Biochemist: The target is a phospholipase/carboxylesterase/thioesterase domain-containing protein from Bacteria candidate phyla.

Target sequence: MASDFPTKKGIHKMTLTLENENMMRYAIYIPKSYSPERAVPLIIALHYGGRVTPYYGKAFLEILIEPALKDLSAIIVAPDCPAGRWDNPKSESAVIQLLDNIKNHYAIDDKKVVLTGFSMGGIGTWYIAARHPELFSAAIPISATASTEDISMIKDIPLYVIHSKDDEVIPYKPVQAIVEQLKSREYPVEIIILNDITHYETYRFVGPLKKAIPWLKKIWER

Starting minibinder: MVKLTGEDKKMFEKAKKMDNPAVKKFVKKFEELVKSGKDPEKAREVFDILEMVYTEAEYYEEILNQ

A model of the two together, with the target as the first chain:
Amino acid sequence: MASDFPTKKGIHKMTLTLENENMMRYAIYIPKSYSPERAVPLIIALHYGGRVTPYYGKAFLEILIEPALKDLSAIIVAPDCPAGRWDNPKSESAVIQLLDNIKNHYAIDDKKVVLTGFSMGGIGTWYIAARHPELFSAAIPISATASTEDISMIKDIPLYVIHSKDDEVIPYKPVQAIVEQLKSREYPVEIIILNDITHYETYRFVGPLKKAIPWLKKIWER
Amino acid sequence: MVKLTGEDKKMFEKAKKMDNPAVKKFVKKFEELVKSGKDPEKAREVFDILEMVYTEAEYYEEILNQ
Repeated sequence: MASDFPTKKGIHKMTLTLENENMMRYAIYIPKSYSPERAVPLIIALHYGGRVTPYYGKAFLEILIEPALKDLSAIIVAPDCPAGRWDNPKSESAVIQLLDNIKNHYAIDDKKVVLTGFSMGGIGTWYIAARHPELFSAAIPISATASTEDISMIKDIPLYVIHSKDDEVIPYKPVQAIVEQLKSREYPVEIIILNDITHYETYRFVGPLKKAIPWLKKIWER
Repeated sequence: MVKLTGEDKKMFEKAKKMDNPAVKKFVKKFEELVKSGKDPEKAREVFDILEMVYTEAEYYEEILNQ
């Protein structure tokens, strides 16, 4: 009961009963300044691939998202992927249900909802953002590519793309080409190309991701 | 002693056949560590990285085929 919807600062393990009656584990970060009387930004963080052990999203939140973005004073949620991948209707639905559940129990500024993710989660970031332009104020896909369908559908959501030239799993040149295509249509997109960071060195993305904070604040001021 | 079972073994057999530089690197590194037998904890760490890298490389290939 007391931990159903925690307001104490820090990272908490949570579960959500989905509409299909399955339980989805997620981690929630509560900023130290959180008060139910003052709406805060919300960040939804989608973890990388691999074997999804219990609270795999919490591990992702701890290694990358919280250290990078804690200065936003946002609530951050990091679910465990329910369906093996983020880029499918079942996972999409689960993310939306999580978003709705958080909005119903916490004071969230609806104009400051951000979707981000790494690799498998970055692919999911493209997929979900493309299909829900009204739900997110920004999307930050990291070390990820997008399908042709996602690129044709994406609209309204400013994008901050982070990718390393040395990513040996997902080559950067096709991702750079996607961003150039979007820029040619005057789409609001930035790309940050890193050097000397491999795909599996997730923790090394903390510094680069932290640099998105001024960009997010600028978007939210307009 | 690192012995692969079930789903880990199935994934590893697929990973050995994948033409992806990162996957090939970690397959080779894991096999070397298992063969030496000297550091099973490091072999497990390398396998965990391989599992992540393989899963994400498989995703990338599936997207290219869409």

All structures and binding outcomes here are computed predictions, not measurements.

What happens with E56→Y, in the binder's third helix?

Structural biologist: Predicted binding is much weaker. E56 lies against the target's Y48 and hydrogen-bonds to its S119, H199 and G49 backbone. With tyrosine, the binder cannot be placed reliably. A bulky ring probably fits poorly among polar groups that suit a carboxylate. The starting design remains the running best.

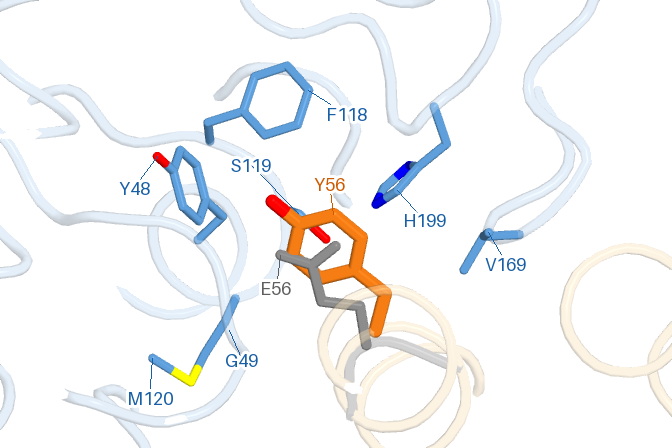
E56→Y overlaid on the earlier pose near target G49, S119 and H199, with the old side chain gray, the new one orange and target residues blue. Dashes in these pictures mark polar contacts in a single prediction; the description keeps to bonds found in a majority of the models.

Biochemist: How does P21→L, in the second helix, fare?

Structural biologist: It comes out far behind in the prediction. P21 only grazes the target's E168, yet the leucine design has no dependable binding geometry. So slight a contact doesn't explain the loss; proline may matter for shaping the start of the helix.

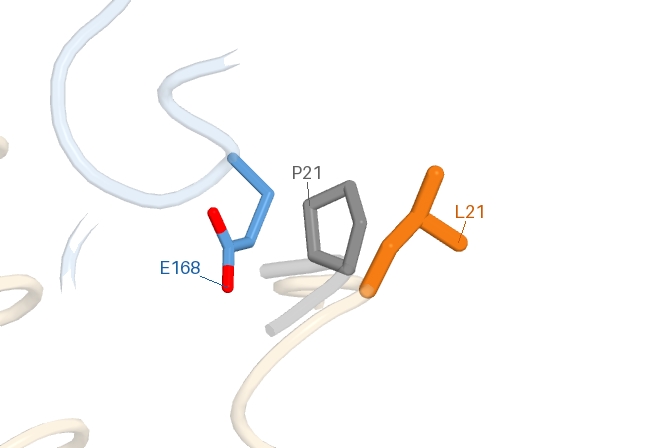
P21→L beside target E168.

Biochemist: And F26→Y, further along that helix?

Structural biologist: That design is a much poorer predicted binder. F26 rests against the target's Y200, and with tyrosine the binder's placement becomes uncertain. The only addition is a hydroxyl, which may be costly to bury without a hydrogen-bond partner.

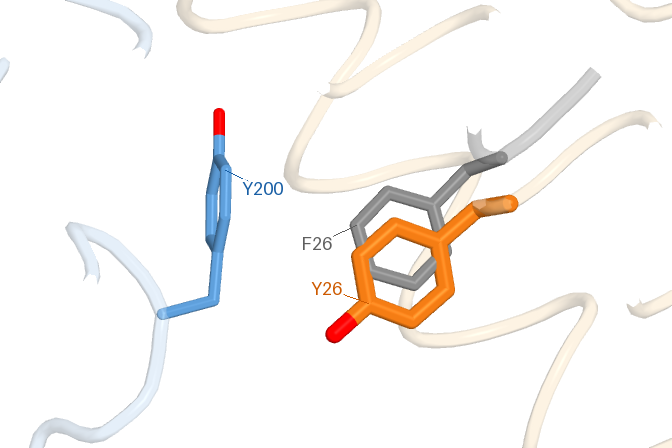
F26→Y beside target Y200.

Biochemist: What about its neighbour, with K25→R?

Structural biologist: It is predicted to bind worse. K25 lightly brushes the target's E168 and Y200, while the arginine design settles into no clear position. Both residues are positive, so size or shape may be responsible, though the contacts don't show how.

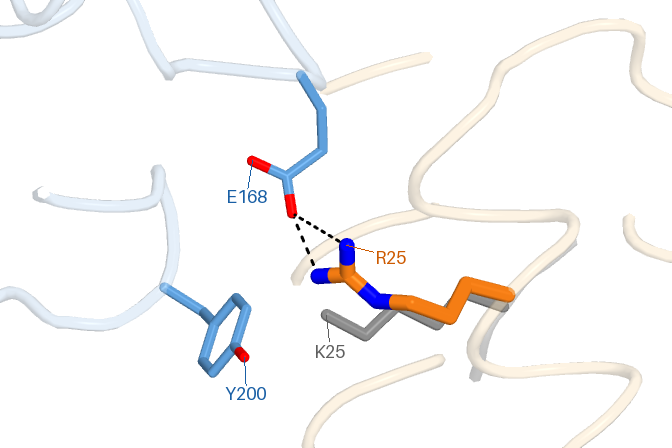
K25→R near target E168 and Y200.

Biochemist: What does P40→D do, early in the third helix?

Structural biologist: Predicted binding is essentially unchanged. Neither proline nor aspartate makes lasting contact with the target, which probably explains why the added charge matters so little. The replacement is not carried forward.

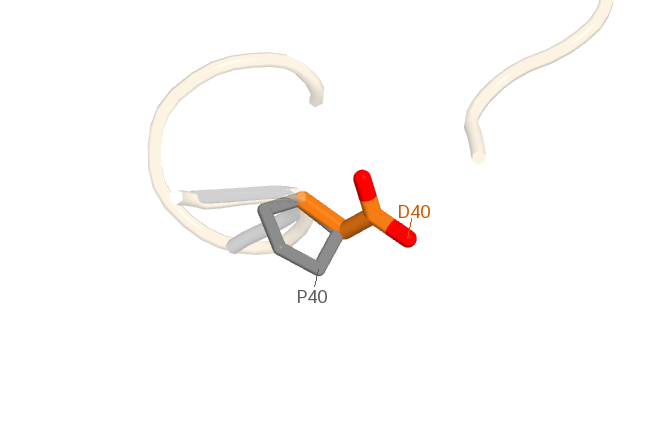
P40→D, with no target residue close enough to draw.

Biochemist: Back in the second helix, how does A22→H compare?

Structural biologist: The modelled interface deteriorates sharply. A22 sits against the target's E168, and with histidine no trustworthy complex emerges. I infer that the space accommodates a methyl group but not an imidazole ring.

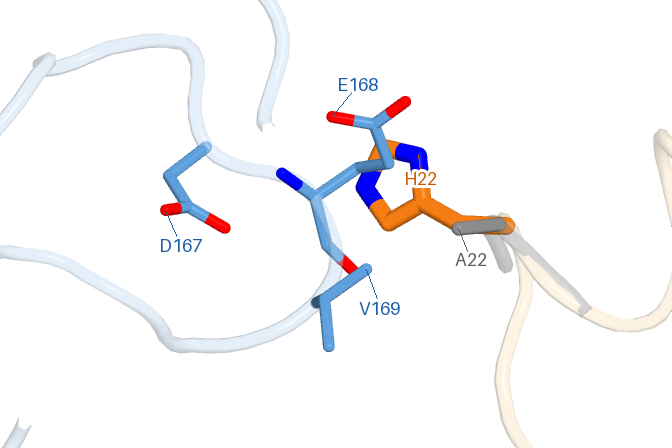
A22→H overlaid on the earlier pose near target D167, E168 and V169.

Biochemist: What comes of A57→L, in the third helix?

Structural biologist: Predicted binding is far weaker. A57 only just reaches the target's V169. Leucine offers more nonpolar surface, but this design docks too uncertainly to show where that bulk goes. The running best is still the starting design.

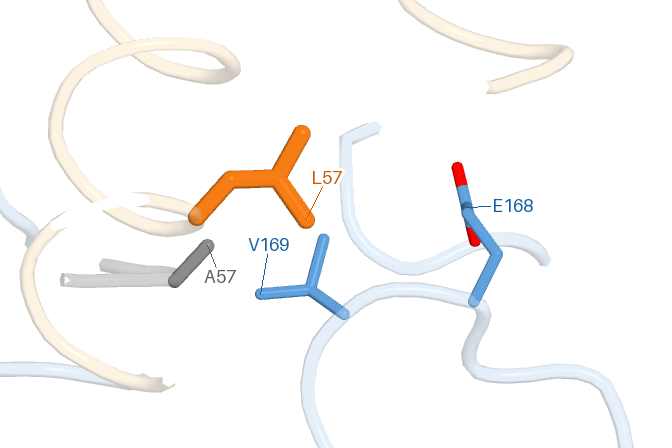
A57→L near target E168 and V169.

Biochemist: And E56→D, one position earlier?

Structural biologist: It comes out ahead in the prediction and becomes the running best. Aspartate gives up glutamate's contact with target Y48 but keeps the hydrogen bonds to S119, H199 and the G49 backbone. Meanwhile, binder M52 gains contact with target H199, and binder T55 hydrogen-bonds to the target's G50 backbone. A carboxylate on a side chain one carbon shorter may let the helix settle closer.

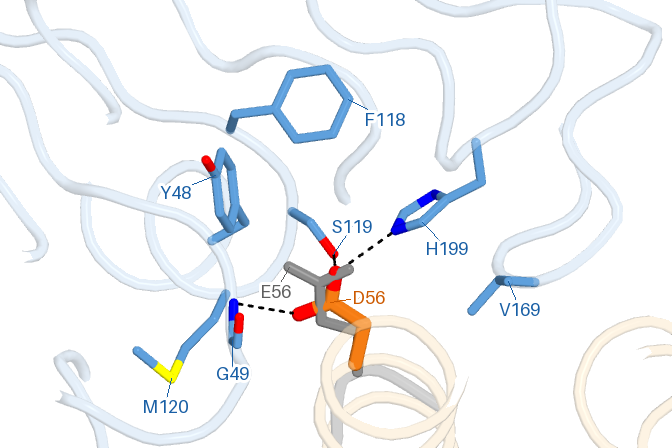
E56→D among target Y48, G49, S119 and H199.

Biochemist: With D56 in place, what does Y60→V do, a helical turn along?

Structural biologist: The design is predicted to bind much worse. Y60 spreads across the target's T145, I170 and P171, whereas valine leaves the binding mode unresolved. It is probably too short to cover this largely nonpolar patch.

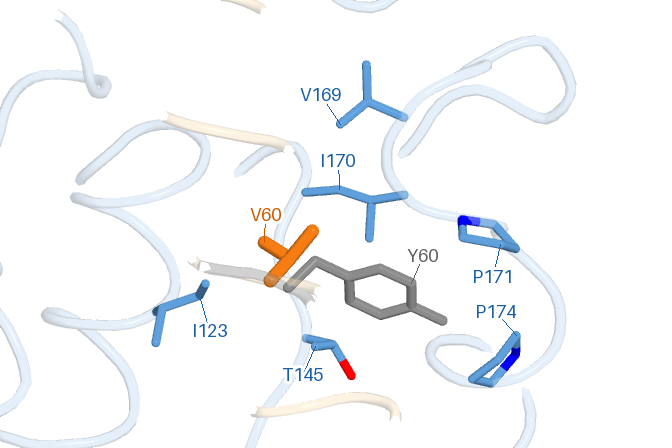
Y60→V near target T145, I170 and P171.

Biochemist: How about Y59→F, next door?

Structural biologist: It falls far behind in the prediction. In the running best, Y59 leans on the target's R85 and M120; with phenylalanine there is no reliable arrangement to inspect. Only the hydroxyl is removed, and those contacts don't explain so large an effect.

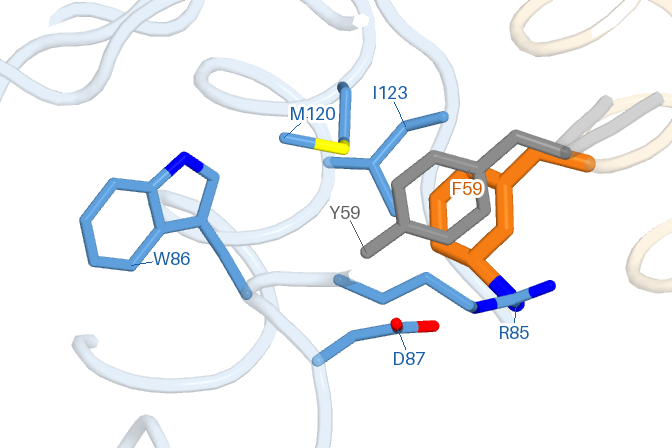
Y59→F near target R85 and M120.

Biochemist: And Y59→I, at the same position?

Structural biologist: Predicted binding is much stronger, and I59 joins D56 in the running best. Isoleucine meets the target's R85 and M120 as tyrosine does, and binder M52 now reaches target F118. A compact, branched side chain may fit against methionine and the hydrocarbon stretch of arginine better than either ring. Given phenylalanine's result, simply shedding the hydroxyl cannot be the explanation.

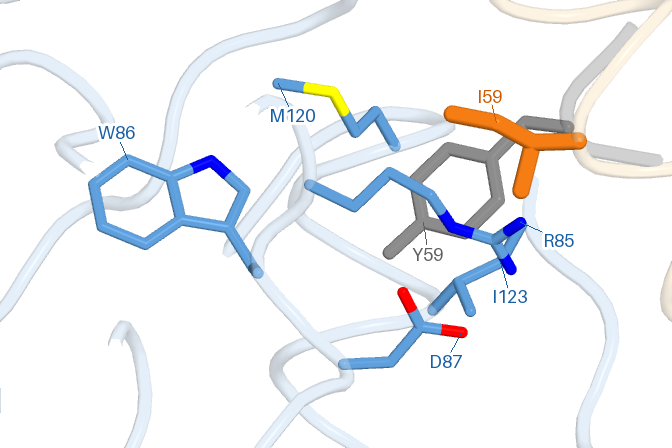
Y59→I near target R85 and M120.

Biochemist: On that background, what is the effect of Y60→R?

Structural biologist: It makes a far poorer predicted binder. Tyrosine's contacts with the target's T145, I170 and P171 give way to an ill-defined complex. Arginine has the length valine lacks, but is charged and flexible. Together, these replacements suggest that the patch prefers a broad, uncharged ring.

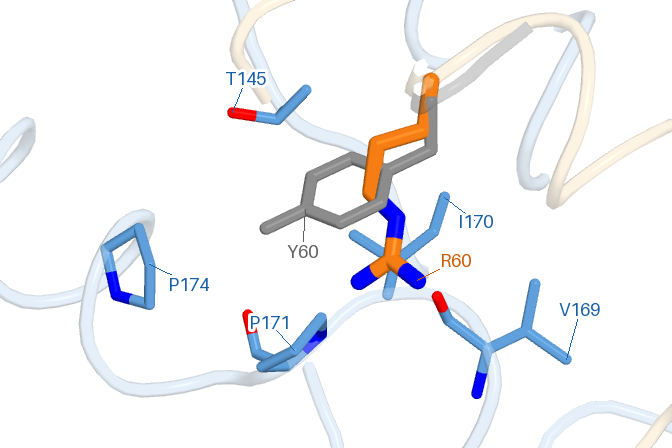
Y60→R overlaid on the earlier pose near target T145, I170 and P171.

Biochemist: What happens with D56→N?

Structural biologist: Predicted binding is weaker. Here D56 hydrogen-bonds to the target's S119 and H199 and the backbones of G49 and M120. Asparagine keeps these except for H199. Binder M52 also loses contact with target G49, and binder T55 loses its bond to the target's G50 backbone, although binder E51 gains a salt bridge to target R51. The histidine probably favors a carboxylate over a neutral amide. D56 stays.

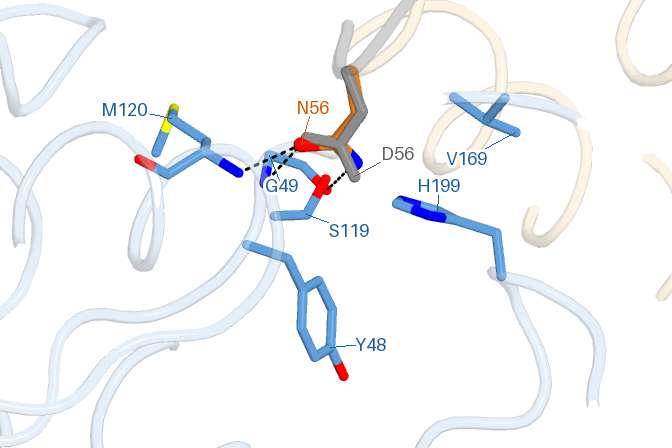
D56→N among target G49, S119, M120 and H199.

Biochemist: What about E51→Q, earlier in the third helix?

Structural biologist: The prediction is about level with the running best. E51 lies against the target's R51, while glutamine only skims G50 and R51. The negative charge seems dispensable despite the nearby arginine, but E51 is retained.

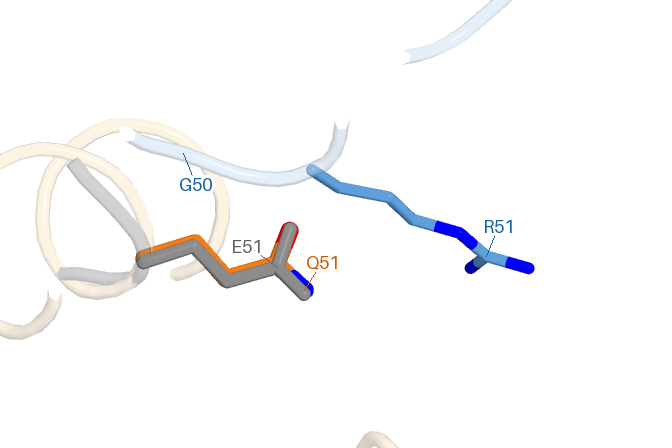
E51→Q beside target G50 and R51.

Biochemist: And E51→D?

Structural biologist: Again, predicted binding hardly moves. Aspartate contacts the target's G50 and hydrogen-bonds to the R51 backbone, while binder K25 loses a hydrogen bond to target Y200. The gains and losses may cancel, and the running best stands.

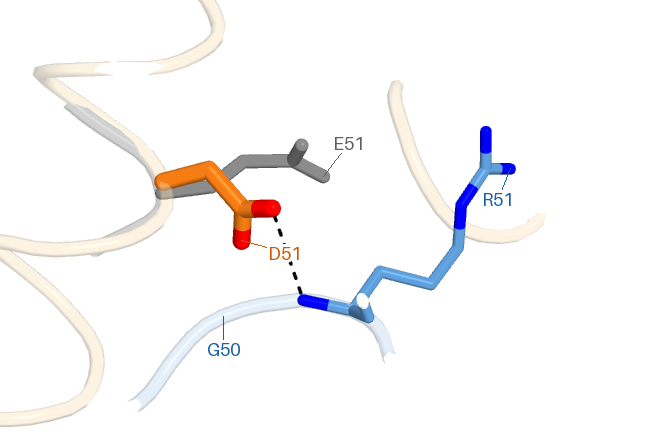
E51→D beside target G50 and R51.

Biochemist: How does I63→Y fare, near the binder's C-terminus?

Structural biologist: The modelled interface deteriorates greatly. I63 nestles against the target's I123 and T145. Tyrosine keeps T145 but leaves I123, instead touching A146 and S147 and hydrogen-bonding to their backbones. Those bonds, which compete with water, apparently don't make up for the lost hydrophobic fit.

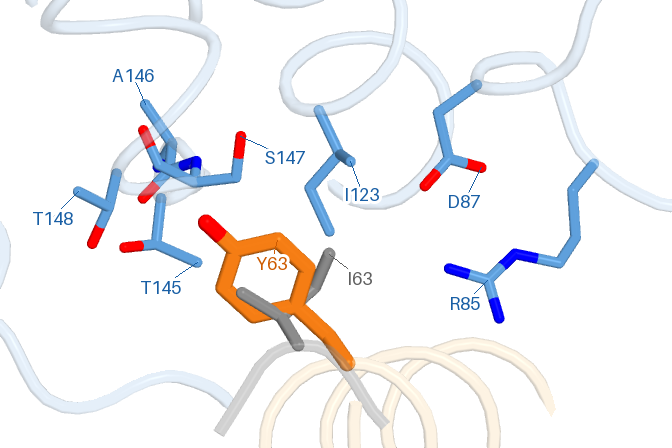
I63→Y near target I123, T145, A146 and S147.

Biochemist: What does A57→L do with D56 and I59 present?

Structural biologist: This time the design is predicted to bind better, and it becomes the running best. Leucine makes full contact with the target's V169, which alanine scarcely reaches, and binder N20 gains a hydrogen bond to the target's E168 backbone. Since the same replacement is far behind on the starting design, D56, I59 or both may seat the helix so that leucine fits. Their contributions can't be separated.

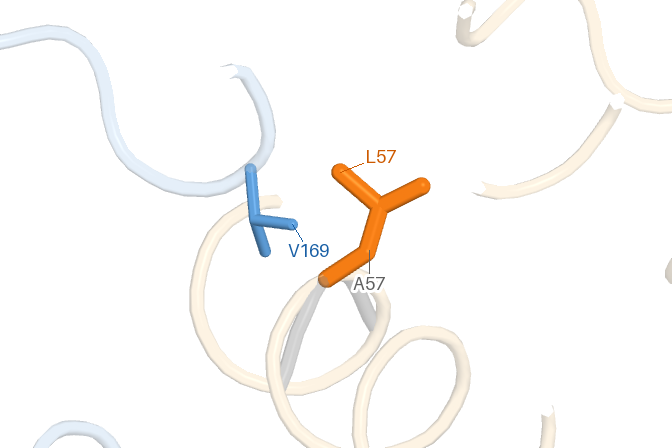
A57→L beside target V169.

Biochemist: And F26→V, in the second helix?

Structural biologist: Predicted binding is much weaker, so F26 stays. Phenylalanine's contact with target Y200 disappears, and valine finds no lasting partner on the target. Hydrogen bonds also go, from binder N20, K25 and D56 to the target's E168 backbone, Y200 and M120 backbone, respectively. The ring may therefore help position the wider interface.

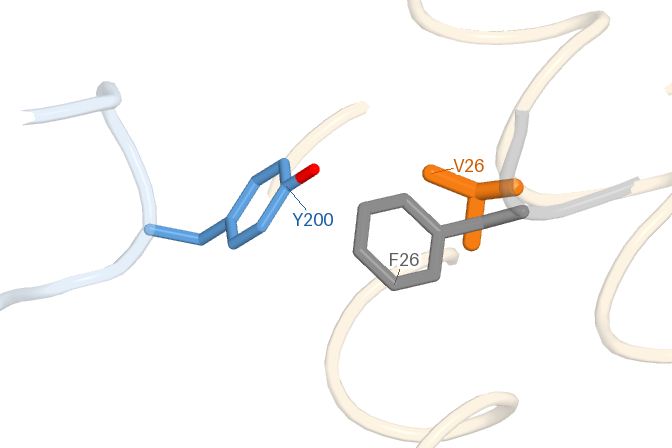
F26→V beside target Y200.

Biochemist: Which design is best overall?

Structural biologist: The one carrying E56→D, Y59→I and A57→L. It is a far better predicted binder than the start, and its interface is modelled with confidence.

Its sequence: MVKLTGEDKKMFEKAKKMDNPAVKKFVKKFEELVKSGKDPEKAREVFDILEMVYTDLEIYEEILNQ

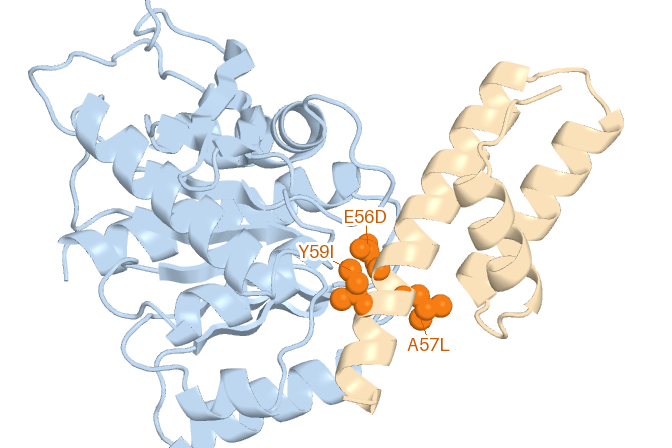
The whole final complex, with the target pale blue, the binder pale orange and side chains that differ from the start as orange spheres.

Biochemist: So what does this target want from a binder?

Structural biologist: The predictions favor a helix presenting a short carboxylate amid nonpolar side chains. Binder D56 hydrogen-bonds to the target's S119, H199 and the G49 and M120 backbones; glutamate and asparagine do less well there, and tyrosine far less.

Around it, binder M52 contacts target Y48, F118, H199 and Y200, though no replacement tests its importance. Position 59 favors isoleucine over tyrosine or phenylalanine against target R85 and M120. Position 60 favors tyrosine over valine or arginine against target I170 and P171, and position 63 favors isoleucine over tyrosine beside target I123. Leucine at 57 suits target V169, but helps only in the design already carrying D56 and I59.

In the second helix, the predictions favor phenylalanine at 26 against target Y200, a small residue at 22, and keeping P21 and K25. Binder D8 and E62 form salt bridges with target R51 and R85, respectively, although their value is untested, while positions 40 and 51 tolerate the replacements tried.

The predictions argue against rings at 22, 56, 59 and 63, against removing the rings at 26 and 60, and against neutralizing the carboxylate at 56.